Reading a nanobody interface on a NifU domain

The target is a bacterial protein containing a NifU C-terminal domain, a fold associated with iron-sulfur cluster assembly.

The target sequence is: MEQQTKEKFIEEIERVLQVVREGLAMHGGNVELVDCEADTGKVSLRLQGACVGCPMSEMTFKAGIEEALFEMVPSVKEVIQVD

The starting nanobody is: QVQLVESGGGLVQAGGSLRLSCAVSGRIDSGYLLGWFRQAPGKEREFVATITVGSGIPLYADSVKGRFTISRDTAKNMVFLQMNSLKIEDTALYYCAVHSLWRGFLLTRASAVDYWGQGTQVTVSS

Structure prediction before any mutation:
């Protein structure tokens, strides 16, 4: 049951990230779902491509991705960017 | 400049189906969403479904998942909403909408929509 719950959480997150990736690609960027915790709502993401290495750009993209996840996946409570 | 014209609305019995169409005039590049919102009397416009222009990836409101399907015909520059298992609660004016991913990721908010159609009425009777 916990594995199916985590699998559903991942599916919901990835559905949103697929849309986000279309927007990131316009800037040469991408995003990877590194990990998530269904019981806490914690999501760990890695930014990739041209959006990496500029802290202002990374903060702007992370904030936008976070907003989309909160909007579409209410069980998401925290979004963390990992290196 | 983008214009959106909806069609396919009408009166249908609960449990029935309708297919809405939106003809899009003008060019919409990747980085945009094409979708549907609806507005019941006395309520605000609410998100129904959207699809990415580039990859064709759909997103749905929880209230319509499993019942509605959004799709595109890129050759005819059209977007469709197939609505199955209709409920009385689905009664609303349905709007075609275009939203840009350039200004952020406000995927379901009516305030982020760049272009609206005029709407097509769907009425579900018991």
């Amino acid at each position: 049951m916990e594995q199916q719950t985590k699998e559903k959480f991942i599916e919901e997150i990835e559905r949103v990230l697929q849309v986000v990736r279309e927007g990131l690609a316009m800037h040469g960027g991408n995003v990877e779902l590194v990990d998530c915790e269904a019981d806490t709502g914690k999501v760990s993401l890695r930014l990739q491509g041209a959006c990496v290495g500029c802290p202002m750009s990374e903060m702007t993209f992370k904030a936008g991705i976070e907003e989309a996840l909160f909007e579409m996946v209410p069980s998401v409570k925290e979004v963390i960017q990992v290196d | 400049q983008v214009q959106l014209v909806e069609s396919g609305g009408g009166l249908v019995q609960a449990g029935g189906s309708l297919r809405l169409s939106c003809a899009v005039s003008g060019r919409i590049d990747s980085g945009y969403l094409l979708g549907w919102f609806r507005q019941a009397p006395g309520k605000e416009r609410e998100f129904v479904a959207t699809i990415t222009v580039g990859s064709g990836i759909p997103l749905y409101a929880d209230s319509v998942k499993g019942r509605f399907t959004i799709s595109r015909d890129t050759a005819k520059n059209m977007v469709f909403l197939q609505m199955n298992s209709l409920k009385i609660e689905d009664t609303a004016l349905y709007y075609c909408a275009v939203h840009s991913l350039w200004r952020g990721f406000l995927l379901t908010r009516a305030s982020a929509v760049d272009y609206w159609g005029q709407g097509t009425q769907v009425t579900v009777s018991s």

The site is mostly helical. One target stretch runs from Arg15 to His27, with greasy Val19 near acidic Glu22; another runs from Phe61 to Met72 and includes acidic Glu67 and Glu71. Numbering is sequential along each chain, not by antibody convention.

All structures and outcomes here are computed, not measured. Each design makes swaps in the parent sequence, the best binder so far, which stays unchanged unless a design beats it.

With isoleucine in place of Thr52 and proline in place of Ser55, does the binder hold the target more tightly? Seemingly not; its predicted grip loosens. Both original CDR2 residues hydrogen-bond to the target's Glu22, while their replacements only rest against it, and the binder's Gly54 loses its backbone bond too. That probably leaves the carboxylate short of partners.

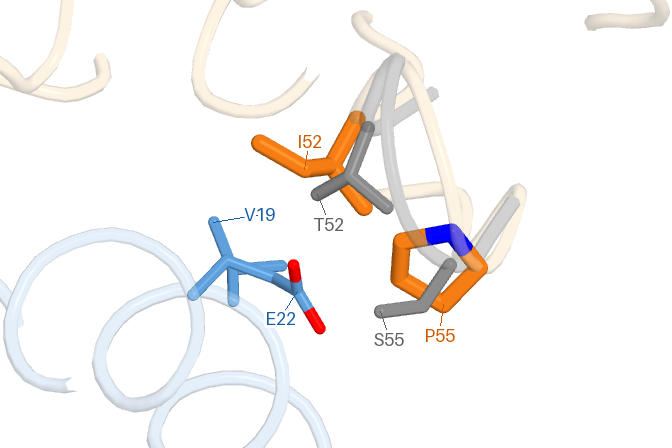
Ile52 and Pro55 near Val19 and Glu22, with old side chains gray, new ones orange and target residues blue. Only one of the repeated predictions is pictured each time, with dashes for its possible hydrogen bonds; the text goes by what most predictions agree on, which may be fewer bonds.

Are histidine in place of Ile57 and lysine in place of Leu59 likely to strengthen binding? No, they probably weaken it greatly. The original CDR2 pair covers the target's Arg15, Gln18 and Val19; the variant finds no reliable pose. Polar groups may suit the valine poorly, and lysine could repel the arginine.

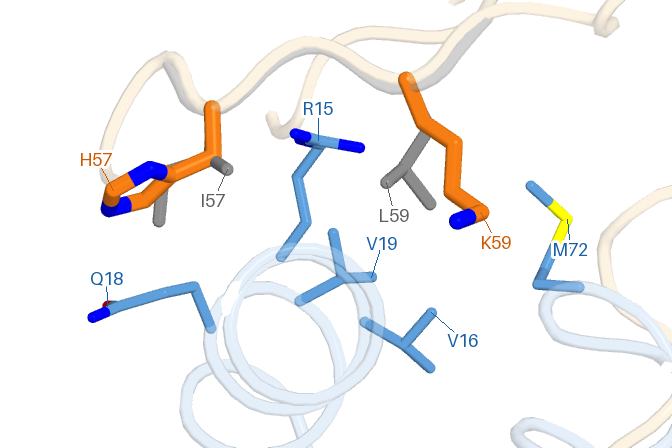
His57 and Lys59, overlaid on the parent's pose, near the target's Arg15, Val19 and Met72.

Do leucine in place of Thr52 and threonine in place of Ile57 make a weaker binder? Yes, weaker in the prediction. No convincing placement emerges. Leucine cannot supply the hydrogen bond to the target's Glu22, and threonine offers Val19 less greasy surface, so either could be responsible.

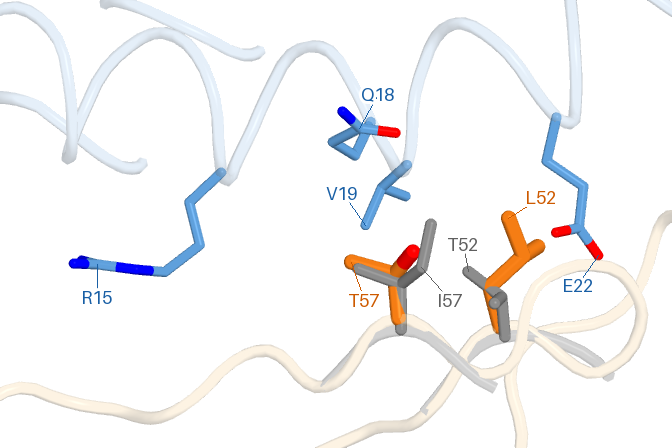
Leu52 and Thr57, overlaid on the parent's pose, near the target's Gln18, Val19 and Glu22.

Do glutamine in place of Pro58 and tyrosine in place of Thr108 strengthen, weaken or preserve binding? They weaken it, by this estimate. Pro58 only grazes the target's Arg15, but Thr108 in CDR3 bonds to Glu71 through both backbone and side chain. A bulky ring may not fit there, though the uncertain pose cannot confirm it.

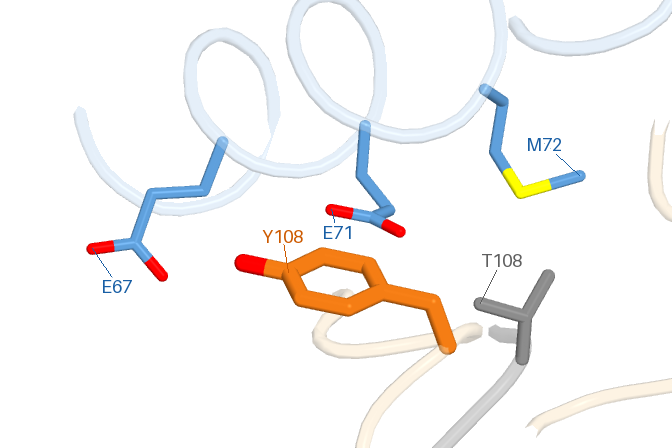
Tyr108 beside the target's Glu67, Glu71 and Met72.

Were the binder to carry serine in place of Gly31 and arginine in place of Leu101, how would it fare? Likely worse than the parent sequence. Gly31 in CDR1 hardly meets the target, whereas Leu101 in CDR3 lies against its Val19, Glu22 and Gly23. The variant's placement is unresolved, but burying a charge there is plausibly costly.

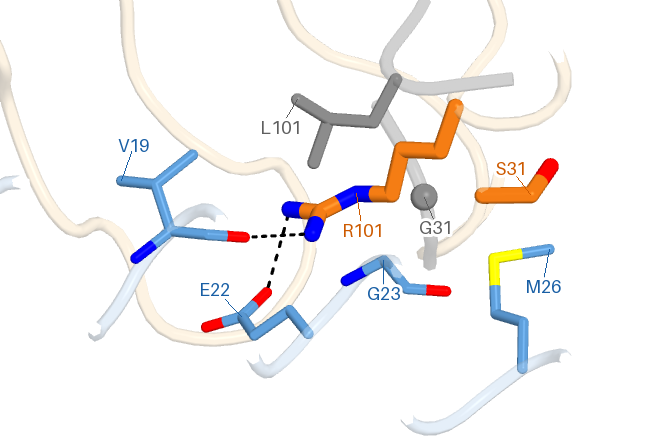
Ser31 and Arg101 near the target's Val19, Glu22, Gly23 and Met26.

Do arginine in place of Ser55 and leucine in place of Ile57 bring about stronger binding? No; predicted binding roughly matches the parent sequence. Arg55 gives up the side-chain bond to the target's Glu22 but keeps the backbone one. Leu57 covers Gln18 and Val19 as isoleucine does, suggesting that greasiness matters more than exact shape.

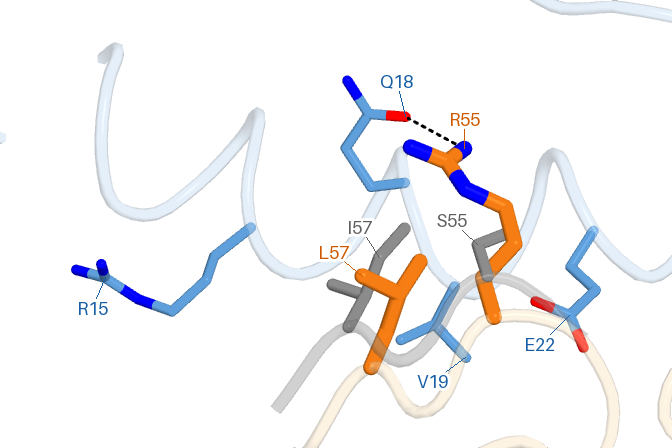
Arg55 and Leu57 near the target's Gln18, Val19 and Glu22.

Does a design with tyrosine in place of Leu33 and valine in place of Leu101 hold on more tightly? Seemingly not; the modelled grip slackens. Leu33 in CDR1 just brushes the target's Val19, on which Leu101 sits. With no dependable pose, crowding by tyrosine and valine's shorter reach are both possible causes.

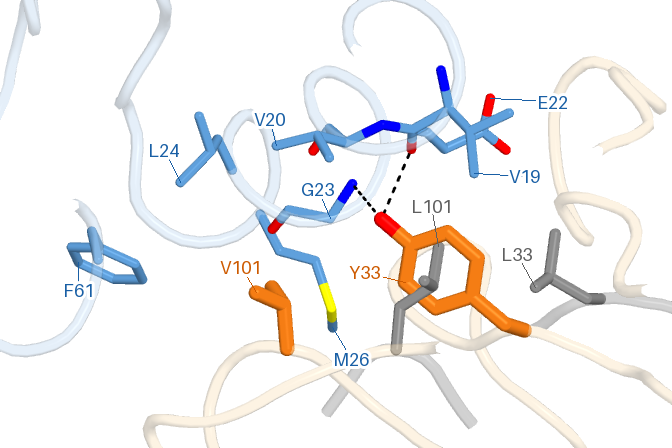
Tyr33 and Val101 near the target's Val19, Gly23 and Met26.

Is arginine in place of Gly31, again with valine in place of Leu101, likely to strengthen binding? No, it probably weakens it. Gly31 skims the target's Glu22 and Met26, and the variant again fails to settle. The recurring valine suggests that position 101 needs length, although it is never tested alone.

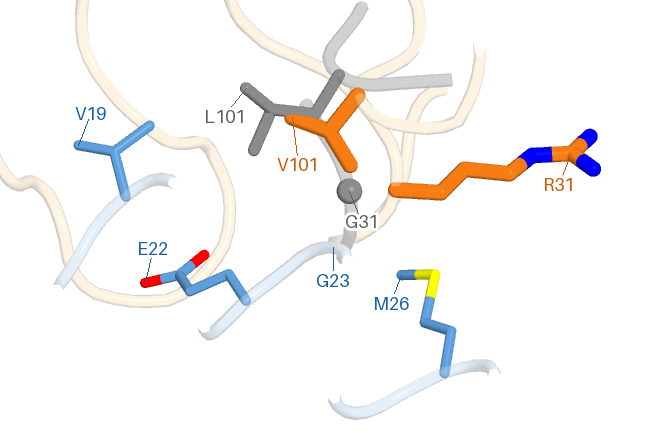
Arg31 and Val101 near the target's Val19, Glu22, Gly23 and Met26.

Do alanine in place of Gly54 and glycine in place of Leu106 make a weaker binder? Not weaker, just about equivalent in the prediction. Ala54 keeps the backbone bond to the target's Glu22. Gly106 gives up most of leucine's contact with Glu67, so that CDR3 side chain appears to contribute little.

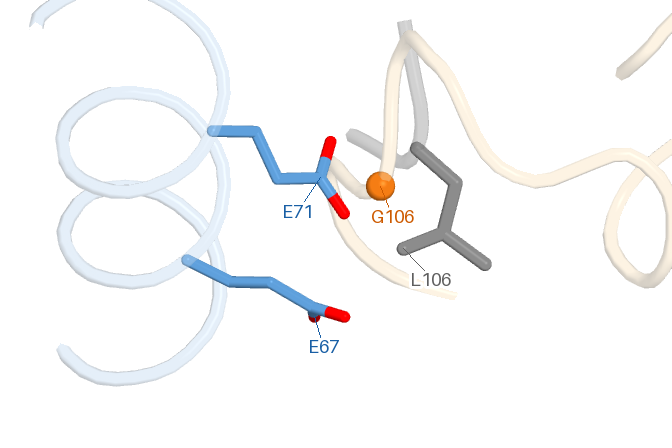
Gly106 beside the target's Glu67 and Glu71.

What is the best estimate for asparagine in place of Thr52 and serine in place of Gly54? Binding is expected to weaken. Both newcomers hydrogen-bond to the target's Glu22, but position 52 leaves Val19, the binder's Ser55 loses both its bonds, and its Arg109 loses a salt bridge to Glu71. A few new contacts elsewhere apparently do not compensate.

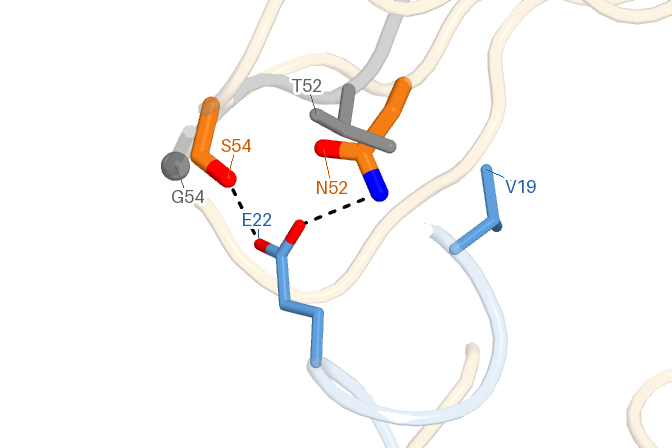
Asn52 and Ser54 beside the target's Val19 and Glu22.

How would asparagine in place of Pro58 and histidine in place of Thr108 fare? Likely worse than the parent sequence. Position 58 still only grazes the target's Arg15. His108 touches Glu71 and Met72 but makes neither of threonine's hydrogen bonds, the likelier source of the loss.

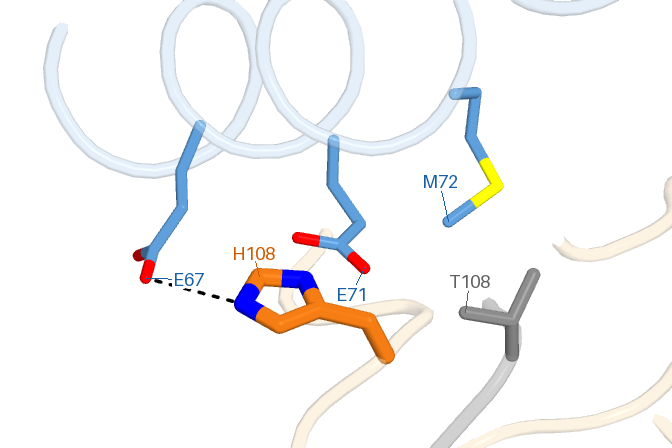
His108 beside the target's Glu67, Glu71 and Met72.

Do isoleucine in place of Ser30 and methionine in place of Leu101 bring about stronger binding? No; computed binding stays about level. Ile30 in CDR1 turns a glancing contact with the target's Glu22 into a fuller one. Met101 preserves leucine's contacts with Val19, Glu22 and Gly23, consistent with a need for a long, uncharged side chain.

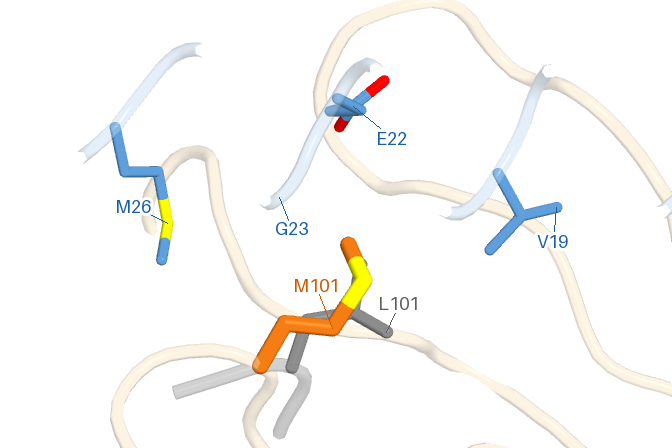
Met101 against the target's Val19, Glu22, Gly23 and Met26.

With serine in place of Thr52 and alanine in place of Trp102, does the binder hold on more tightly? Seemingly yes, in the model. Ser52 leaves the target's Val19 but keeps the bond to Glu22. Trp102 in CDR3 leans on the target's Met26 and His27; Ala102 still touches Met26 and bonds to His27 through its backbone.

The binder's framework residues Asp62 and Lys65 gain bonds to the backbone of the target's Glu71 and Met72, while its Gly54 and Ser55 lose their backbone bonds to Glu22. Smaller side chains may let the nanobody reseat, though neither swap can be credited alone. This design becomes the parent sequence.

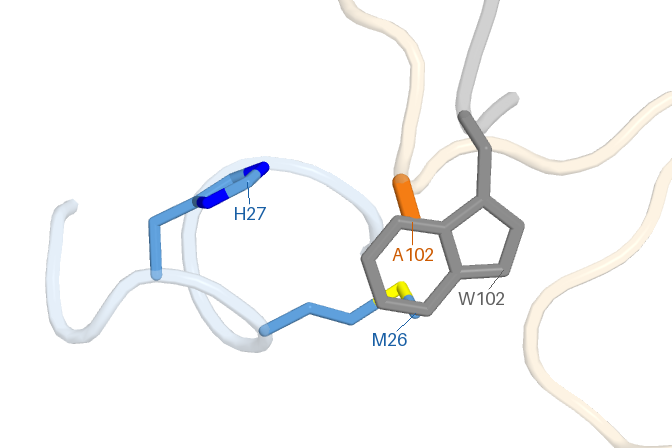
Ala102 beside the target's Met26 and His27.

Are tryptophan in place of Pro58 and valine in place of Leu59 likely to strengthen binding? No, they probably weaken it. Trp58 gains packing and a backbone bond with the target's Arg15. But Leu59 now spans Arg15, Val16, Val19 and Met72, and valine reaches only Met72. The binder's Phe47 and Asp62 also lose contacts, suggesting that this edge loosens.

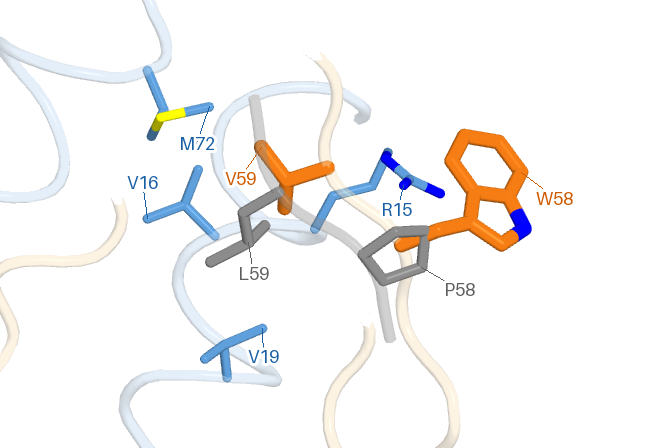
Trp58 and Val59 near the target's Arg15, Val16, Val19 and Met72.

Do leucine in place of Gly54 and phenylalanine in place of Leu107 make a weaker binder? Not weaker; stronger, in fact, as predicted. Leu54 lies against the target's Glu22, which glycine now scarcely reaches. Phe107 in CDR3 keeps Ala68 and Met72 but leaves Val19, while the binder's Phe105 gains the target's Gly64 and Ile65, and its Leu106 gains Glu67. Snugger packing may outweigh the loss of Asp62's bond to the target. Both swaps join the parent sequence, their separate effects unknown.

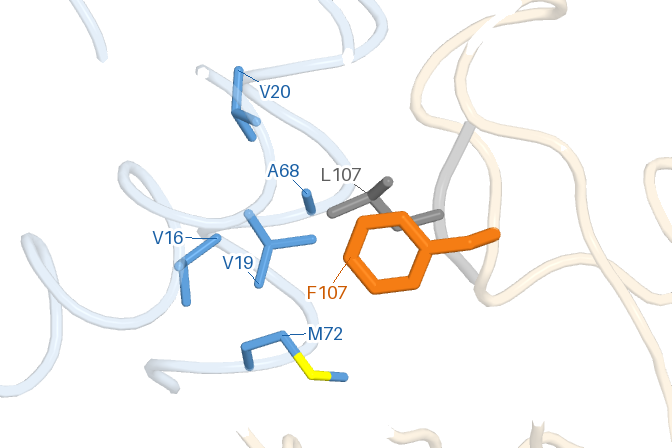
Phe107 near the target's Val19, Ala68 and Met72.

Do valine in place of Ile57 and glycine in place of Leu106 strengthen, weaken or preserve binding? They roughly preserve it, by this estimate. Val57 retains the target's Arg15, Gln18 and Val19. Gly106 lets go of Glu67 and the binder's Ala102 loses its bond to His27, so neither contact looks essential.

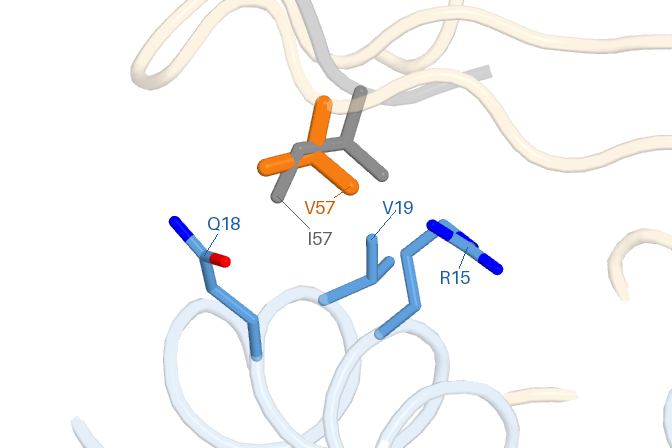
Val57 against the target's Arg15, Gln18 and Val19.

Were valine in place of Ile57 paired with arginine in place of His99, how would the binder fare? Likely worse than the parent sequence. Val57 keeps the same contacts, and neither residue at position 99 in CDR3 steadily touches the target. The binder's Leu101 shifts from the target's Val19 to Glu22, so arginine may disturb the loop indirectly, but the contacts give no clear explanation.

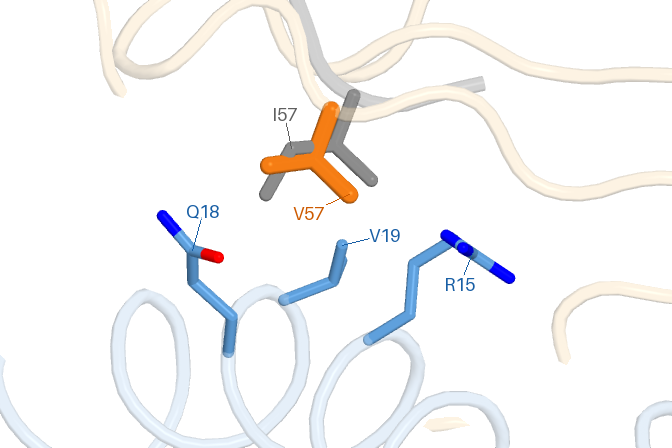
Val57 beside the target's Arg15, Gln18 and Val19.

The best design carries Ser52, Leu54, Ala102 and Phe107. It is predicted to bind far better than the starting nanobody, with moderate confidence in its interface.

Its sequence is: QVQLVESGGGLVQAGGSLRLSCAVSGRIDSGYLLGWFRQAPGKEREFVATISVLSGIPLYADSVKGRFTISRDTAKNMVFLQMNSLKIEDTALYYCAVHSLARGFLFTRASAVDYWGQGTQVTVSS

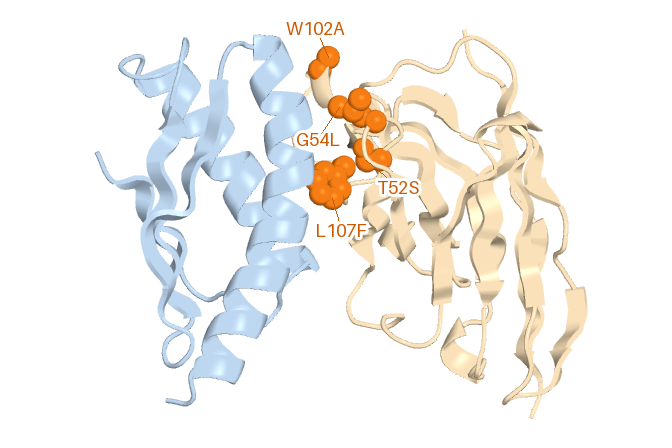
The final complex, with the target pale blue, the binder pale orange and changed side chains as orange spheres.

What, then, does this target want? The predictions favor a greasy cover over its Val19: an aliphatic residue at binder position 57, leucine at 59, and leucine or methionine at 101. They favor a small hydroxyl side chain at 52 for the target's Glu22, supported in the best design by Ser55 and Leu54. In CDR3, that design has little bulk at 102, sets Phe105 between the two helical stretches and Phe107 on the target's Ala68 and Met72, and meets Glu71 and Glu67 with Thr108 and Arg109. Position 106 appears forgiving.

Remembering that every swap comes paired, the predictions argue against polar residues at 57, charged or shortened ones at 59 and 101, anything larger than threonine at 52, rings at 108 and arginine at 99.